# Tuning a minibinder against an NTF2 family protein

The target is a nuclear transport factor 2 (NTF2) family protein from Alphaproteobacteria, or possibly one domain of it. Its site combines strands, loops and helical residues, offering a broad nonpolar surface with polar groups among it. A 68-residue minibinder meets this site mainly through its second helix.

Target sequence: MSDTSSLTQAIQRYFDLVYDGDVARFDQVFRPTAQLHGYWNGEMTLLSAQAFKESLASRPTPKSLNARREDAVLLVDFASDDQALTKVRVRTAAAVFIDYLTWHRIDGDWRVTSKGFHVERLDPLVASPA

Starting binder: SEQAALFKELFGDTKGMTPEEKKHHHRVALSVFIEFFGPFGELPKAIEAAKKAKSSEELVEIADKYEN

The two are predicted to dock like this:
């Protein structure tokens, strides 16, 4: 039986990383060799895990902006006890994403080893002046 | 670009905001600016200018500069 509890906790760490931008915990979520692909502004982009970490560190976080969360797990598929694919939704300050995440259990801990993202909607937070 | 036009539409008007509301509006605008124009191929100068900007209006001016 696959250990859905440990993967569920790993997915929650991913959601929390995106929300609070606490890059001290980045390596708890991503393998350093992970790469991210997705269309952004009409172009296919490639980010290393390090570039994504730096992007998170560079900007006011959704948590610091008191942003609403739109986290959702849409699909979980285990290939084995040590490999899974998940489809998730997550909100940043600028957009709501669908992320296809590949996970491996490495030395007992789940890590994201690749991410394909899709901008579900470009939906920047507005400071709700009223 | 689509992102620059949207940024201006959403953050270009602070009319009627209190000073505290403008500070929060600016922080939101900065986060969105960096996400829109950051590591996905924008020049580092736009991001450095954005980090020094003191208002949402300045962020819009920076976005317009790098669109044109």
């Amino acid at each position: 039986m696959s250990d859905t509890s440990s993967l569920t906790q790993a997915i929650q760490r991913y959601f929390d990383l995106v929300y609070d931008g606490d890059v001290a915990r980045f390596d708890q979520v991503f393998r350093p060799t992970a790469q991210l692909h997705g269309y952004w502004n009409g172009e296919m982009t490639l980010l290393s895990a390090q570039a994504f970490k730096e992007s998170l560190a560079s900007r006011p976080t959704p948590k610091s902006l008191n942003a609403r969360r739109e986290d959702a797990v849409l699909l979980v598929d285990f290939a084995s006890d040590d490999q899974a694919l998940t489809k998730v939704r997550v909100r940043t300050a600028a957009a709501v994403f669908i992320d296809y995440l590949t996970w491996h259990r490495i030395d007992g801990d789940w890590r994201v080893t690749s991410k394909g993202f899709h901008v579900e909607r470009l939906d920047p937070l507005v400071a709700s002046p009223a | 670009s689509e992102q620059a036009a949207l940024f201006k539409e959403l953050f270009g008007d602070t009319k009627g905001m209190t000073p505290e509301e403008k500070k929060h509006h600016h922080r939101v605008a900065l986060s969105v600016f960096i996400e829109f124009f950051g590591p996905f191929g924008e020049l580092p100068k736009a991001i450095e200018a954005a980090k020094k900007a003191k208002s949402s209006e300045e962020l819009v001016e920076i976005a317009d500069k790098y669109e044109n």

Every structure and binding outcome here is predicted, and none is measured. Each mutant is made from, and compared with, the best design so far, called the incumbent. Mutated positions always belong to the binder.

## F to W at position 36

F36, in helix 2, lies against target W40, A94, L122 and P124, and its backbone hydrogen-bonds to W40. With tryptophan, predicted affinity holds steady, so the incumbent stays. The larger ring keeps the hydrogen bond but loses A94 and P124, and binder L6 loses its contacts too. Extra bulk seems to buy no better fit.

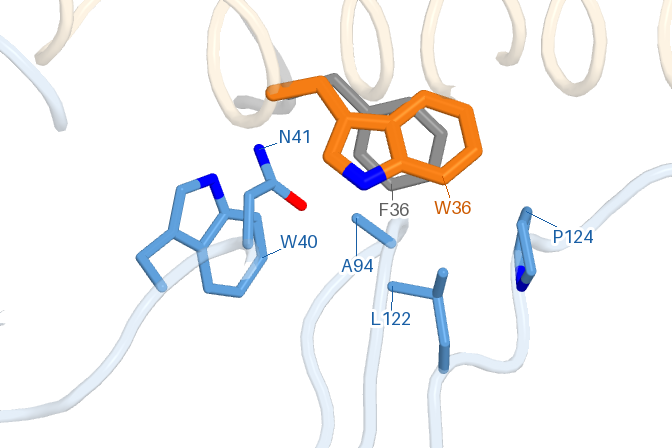
F to W at position 36 near W40, A94, L122 and P124, with the old side chain gray, the new one orange and target residues blue. Each close-up shows one of several predicted models, with close polar atoms joined by dashes; the text counts only contacts that most of the models share.

## Q to S at position 3 and M to T at position 17

Q3, in helix 1, touches target W40 and hydrogen-bonds to N41, while loop residue M17 rests on target P129. The mutant scores level with the incumbent and is not kept. Serine only grazes the old partners and threonine has no lasting contact, suggesting that these peripheral interactions are dispensable.

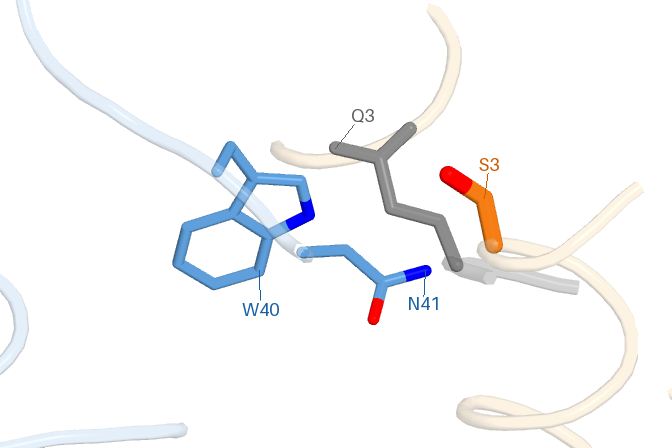
Q to S at position 3 beside target W40 and N41, with the old binder overlaid on the new pose.

## H to Y at position 25

H25, in helix 2, contacts target A127. Tyrosine is predicted to weaken binding and is discarded. The mutant cannot be placed reliably, so crowding by the larger ring is only a possible explanation.

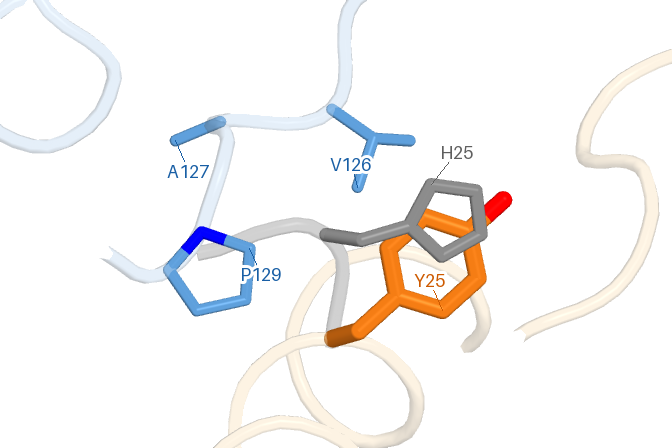
H to Y at position 25 beside target V126, A127 and P129.

## E to I at position 2 and E to M at position 21

E2, in helix 1, brushes target L122, and E21, in helix 2, brushes P129. Predicted affinity hardly moves, and both glutamates stay. Isoleucine finds no stable partner and methionine just reaches target A130. Nonpolar side chains probably need more surface to bury than these edges offer.

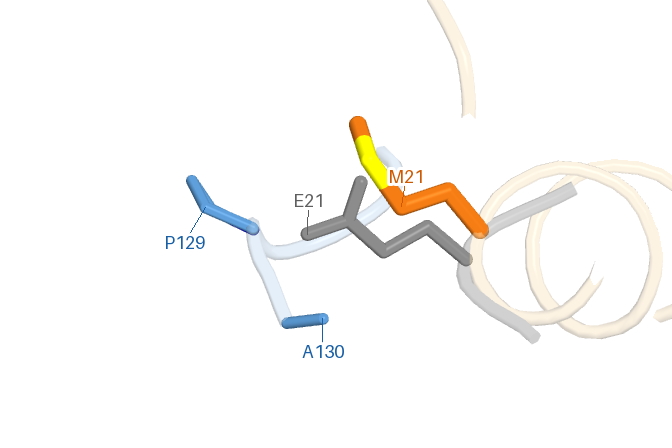
E to M at position 21 near target P129 and A130.

## F to I at position 40

The binder's loop residue F40 covers target W40, T45, L47 and F117. Isoleucine scores about the same and is not adopted. It retains only a glancing contact with W40, so this nonpolar cluster appears less important than it looks.

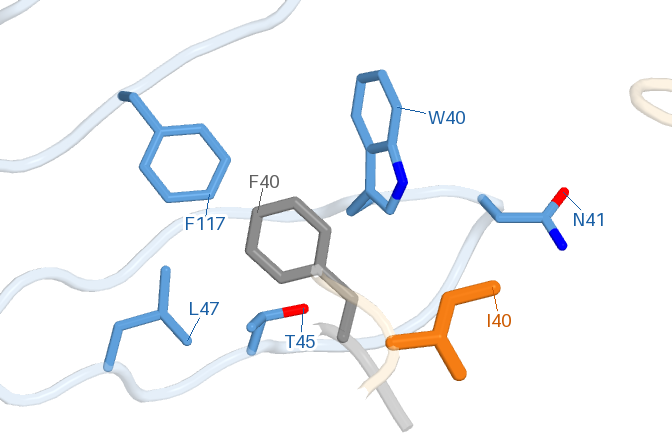
F to I at position 40 among target W40, T45, L47 and F117.

## E to N at position 35

E35, in helix 2, forms a salt bridge with target R59 and hydrogen-bonds to T92 and the backbone of A94. With asparagine, predicted affinity falls sharply, and the mutant is rejected. No trustworthy complex emerges. Shorter and neutral, asparagine presumably cannot span the same partners.

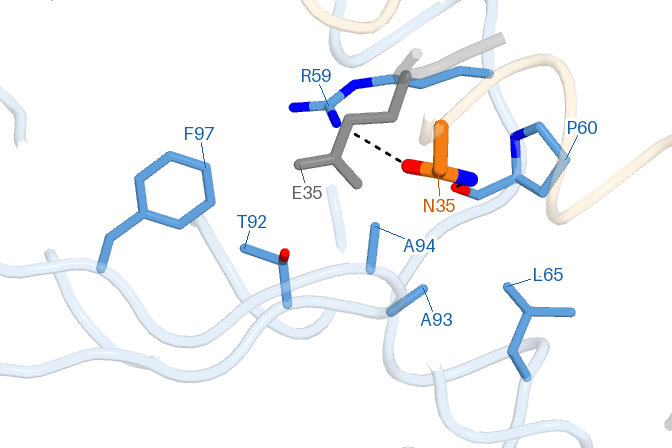
E to N at position 35 near target R59, T92 and A94.

## E to R at position 35

Arginine now replaces the glutamate that links target R59, T92 and A94. It scores far below the incumbent, which stands. The binding geometry is uncertain, but a hydrogen-bond donor with a positive charge should suit the surroundings of R59 poorly.

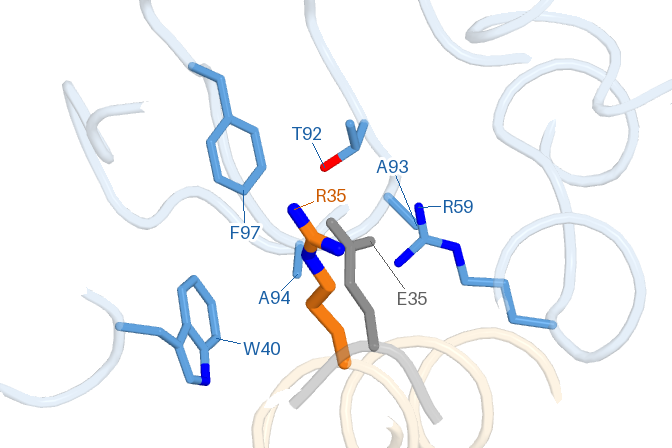
E to R at position 35 near target R59, T92 and A94.

## E to Y at position 35

Tyrosine takes the same glutamate's place at target R59, T92 and A94. It is predicted to weaken binding greatly and is dropped, with no dependable pose to inspect. Taken together, these mutants suggest that the site needs a carboxylate, for which polarity or length alone cannot substitute.

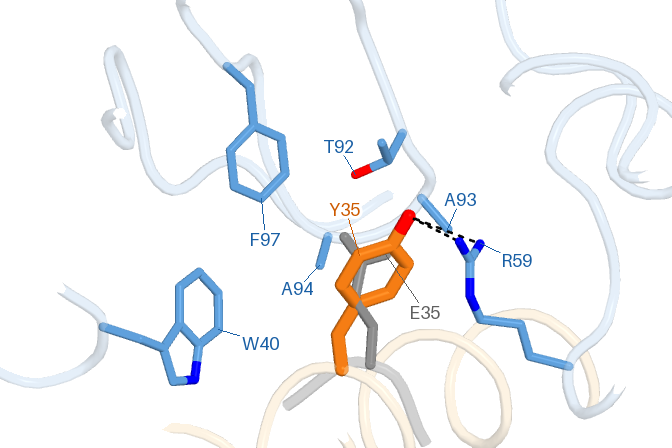
Y in place of E at position 35 near target R59, T92 and A94.

## S to Q at position 31

S31, in helix 2, sits against target P60 and hydrogen-bonds to its backbone. Glutamine makes predicted affinity fall steeply, so serine stays. The complex is no longer modelled with confidence. A backbone hydrogen bond at such close range may leave no room for a longer side chain.

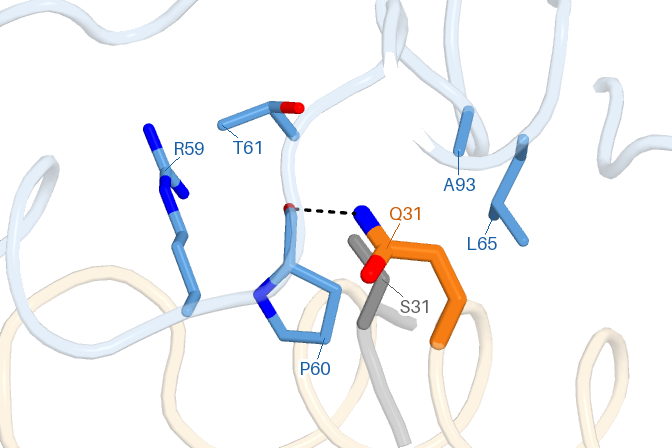
S to Q at position 31 near target R59, P60 and L65.

## E to A at position 35 and F to L at position 40

Binder E35 engages target R59, T92 and A94, and binder F40 covers the cluster around target L47. The double mutant scores far below the incumbent and is rejected. It has no reliable placement. The lost carboxylate is the likelier cause given earlier mutants, though leucine's effect is not isolated.

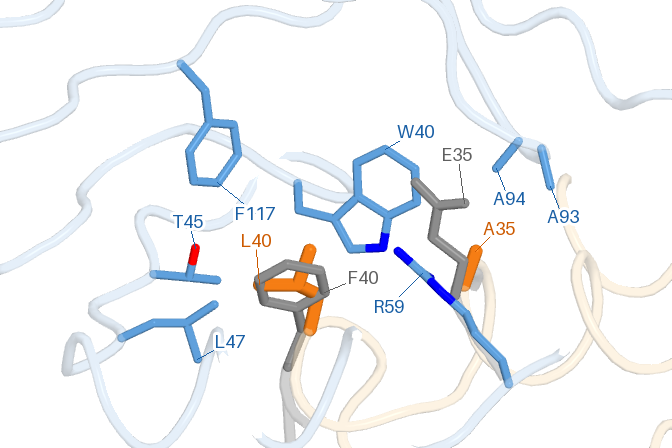
E to A at position 35 and F to L at position 40, with target R59, A94, W40 and L47.

## Q to I at position 3 and E to P at position 42

Q3 contacts target W40 and hydrogen-bonds to N41, while loop residue E42 has no persistent target partner. Predicted affinity rises, and this mutant becomes the incumbent. Isoleucine rests against N41 without the hydrogen bond, and proline stays off the interface. Proline might stiffen its loop, but neither mutation can be credited alone.

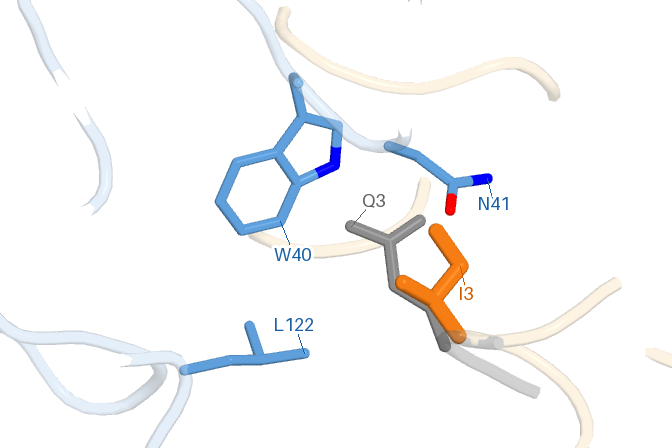
Q to I at position 3 near target W40, N41 and L122.

## F to Y at position 40

In the new incumbent, binder F40 touches target W40, L47 and F117. Tyrosine is predicted to strengthen binding and is carried forward. Its ring lies against target L47 and A51, and it hydrogen-bonds to E54. The hydroxyl may favor this more polar setting, although that bond does not persist in later models.

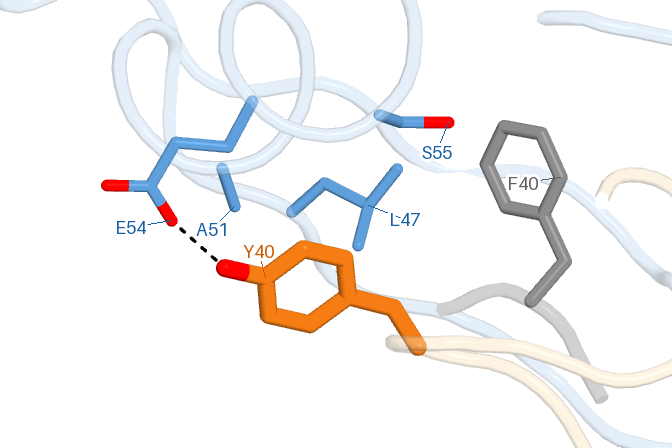
F to Y at position 40 near target L47, A51 and E54, with the old binder overlaid on the new pose.

## L to Q at position 30

L30, in helix 2, leans on target P60. Glutamine scores below the incumbent, so leucine remains. The P60 contact survives, and binder K51 now meets target S58. A polar amide is probably a poorer partner for proline's hydrocarbon ring.

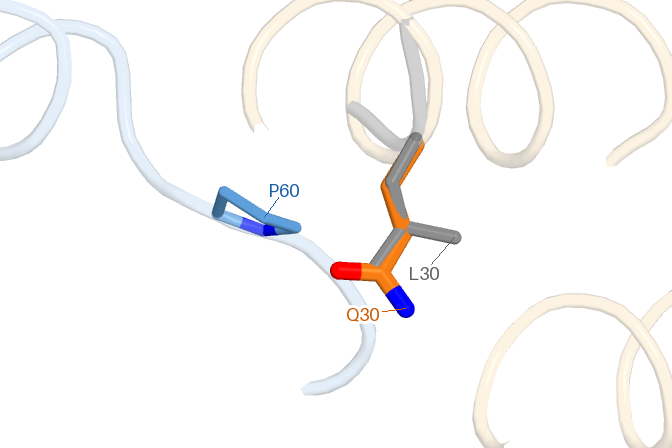
L to Q at position 30 beside target P60.

## L to N at position 10

L10, in helix 1, touches target P124. With asparagine, predicted affinity rises, giving a new incumbent. N10 still meets P124, while binder F36 loses target L122. These contacts do not explain the gain.

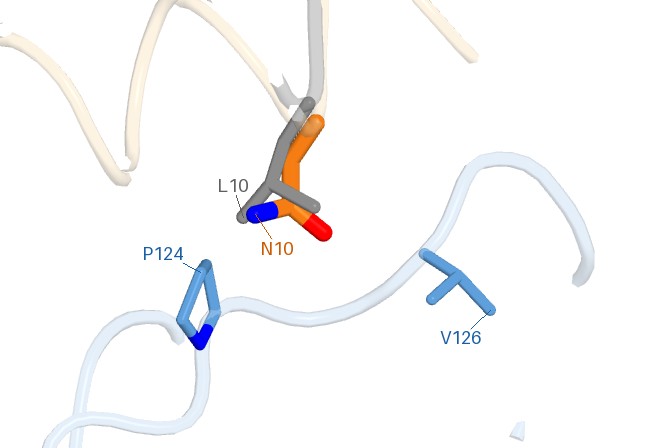
L to N at position 10 near target P124 and V126.

## L to V at position 6

L6, in helix 1, nestles against target L122 and P124. Valine leaves predicted affinity essentially unchanged and is not retained. It keeps both partners while other contacts shift, so a smaller nonpolar side chain seems sufficient.

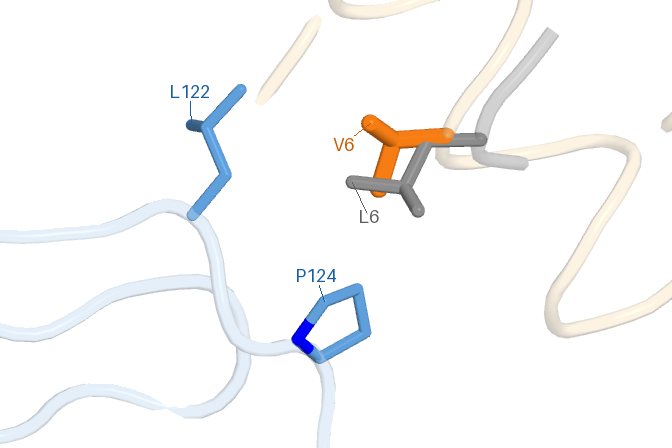
L to V at position 6 beside target L122 and P124.

## F to L at position 36 and Y to F at position 40

Binder F36 contacts target W40, A94 and P124, and binder Y40 contacts target L47 and A51. The pair is predicted to weaken binding and is set aside. L36 keeps the backbone hydrogen bond but loses P124, F40 returns to target W40 and T45, and binder E35 loses its salt bridge. Undoing the favorable tyrosine may contribute, but leucine's share is unknown.

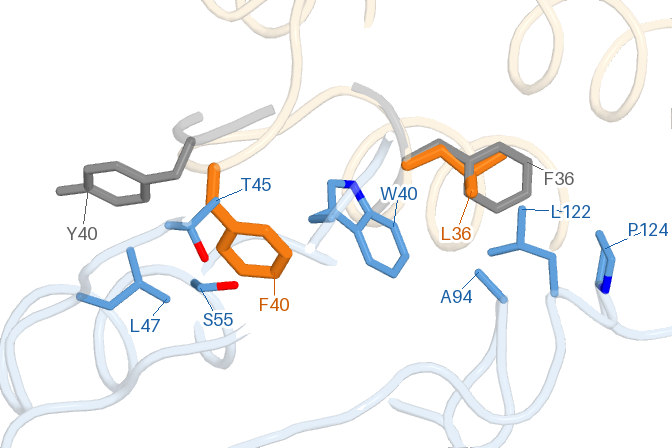
F to L at position 36 and Y to F at position 40, with target W40, L47, A94 and P124.

## K to L at position 51

K51, in helix 3, only skims target S58. With leucine, predicted affinity falls a long way, and the incumbent stands. No credible pose results, and the loss of so faint a contact does not explain the drop.

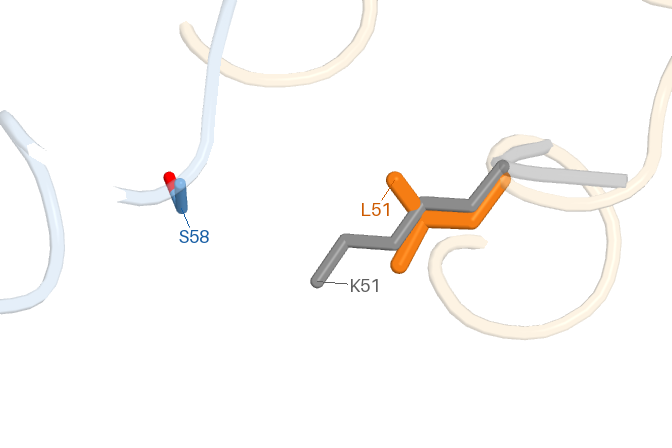
K to L at position 51 near target S58, with the mutant overlaid on the earlier design's pose.

## The resulting design

The best design carries Q to I at position 3, L to N at position 10, F to Y at position 40 and E to P at position 42. It scores far above the start, and its interface is predicted with confidence.

Final binder: SEIAALFKENFGDTKGMTPEEKKHHHRVALSVFIEFFGPYGPLPKAIEAAKKAKSSEELVEIADKYEN

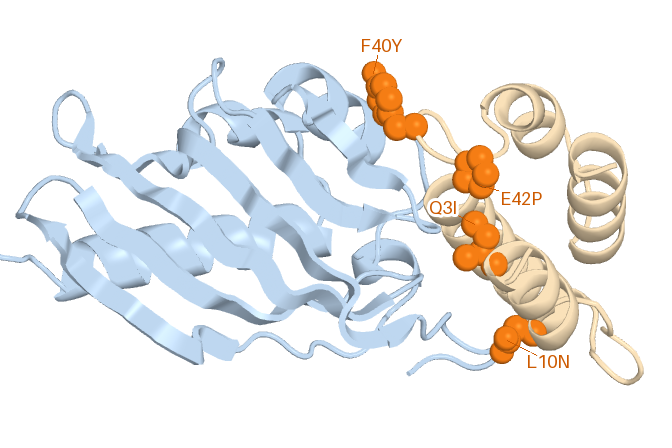
The final complex, with the target pale blue, the binder pale orange and the changed side chains as orange spheres.

## What this target wants

The predictions favor an interface carried by helix 2. Position 35 needs glutamate to join target R59, T92 and A94. Position 31 favors a small serine at the backbone of target P60, with nonpolar leucine at 30 against its ring. Position 36 accepts phenylalanine or tryptophan beside target W40.

Around that core, the models prefer tyrosine at 40 by target L47 and A51, asparagine at 10, and isoleucine at 3 together with proline at 42. Leucine or valine serves at 6.

The changes to avoid, as predicted, are removing the carboxylate at 35, glutamine at 30 or 31, tyrosine at 25 and leucine at 51. Adding nonpolar side chains at edge positions 2 and 21 brings no computed benefit.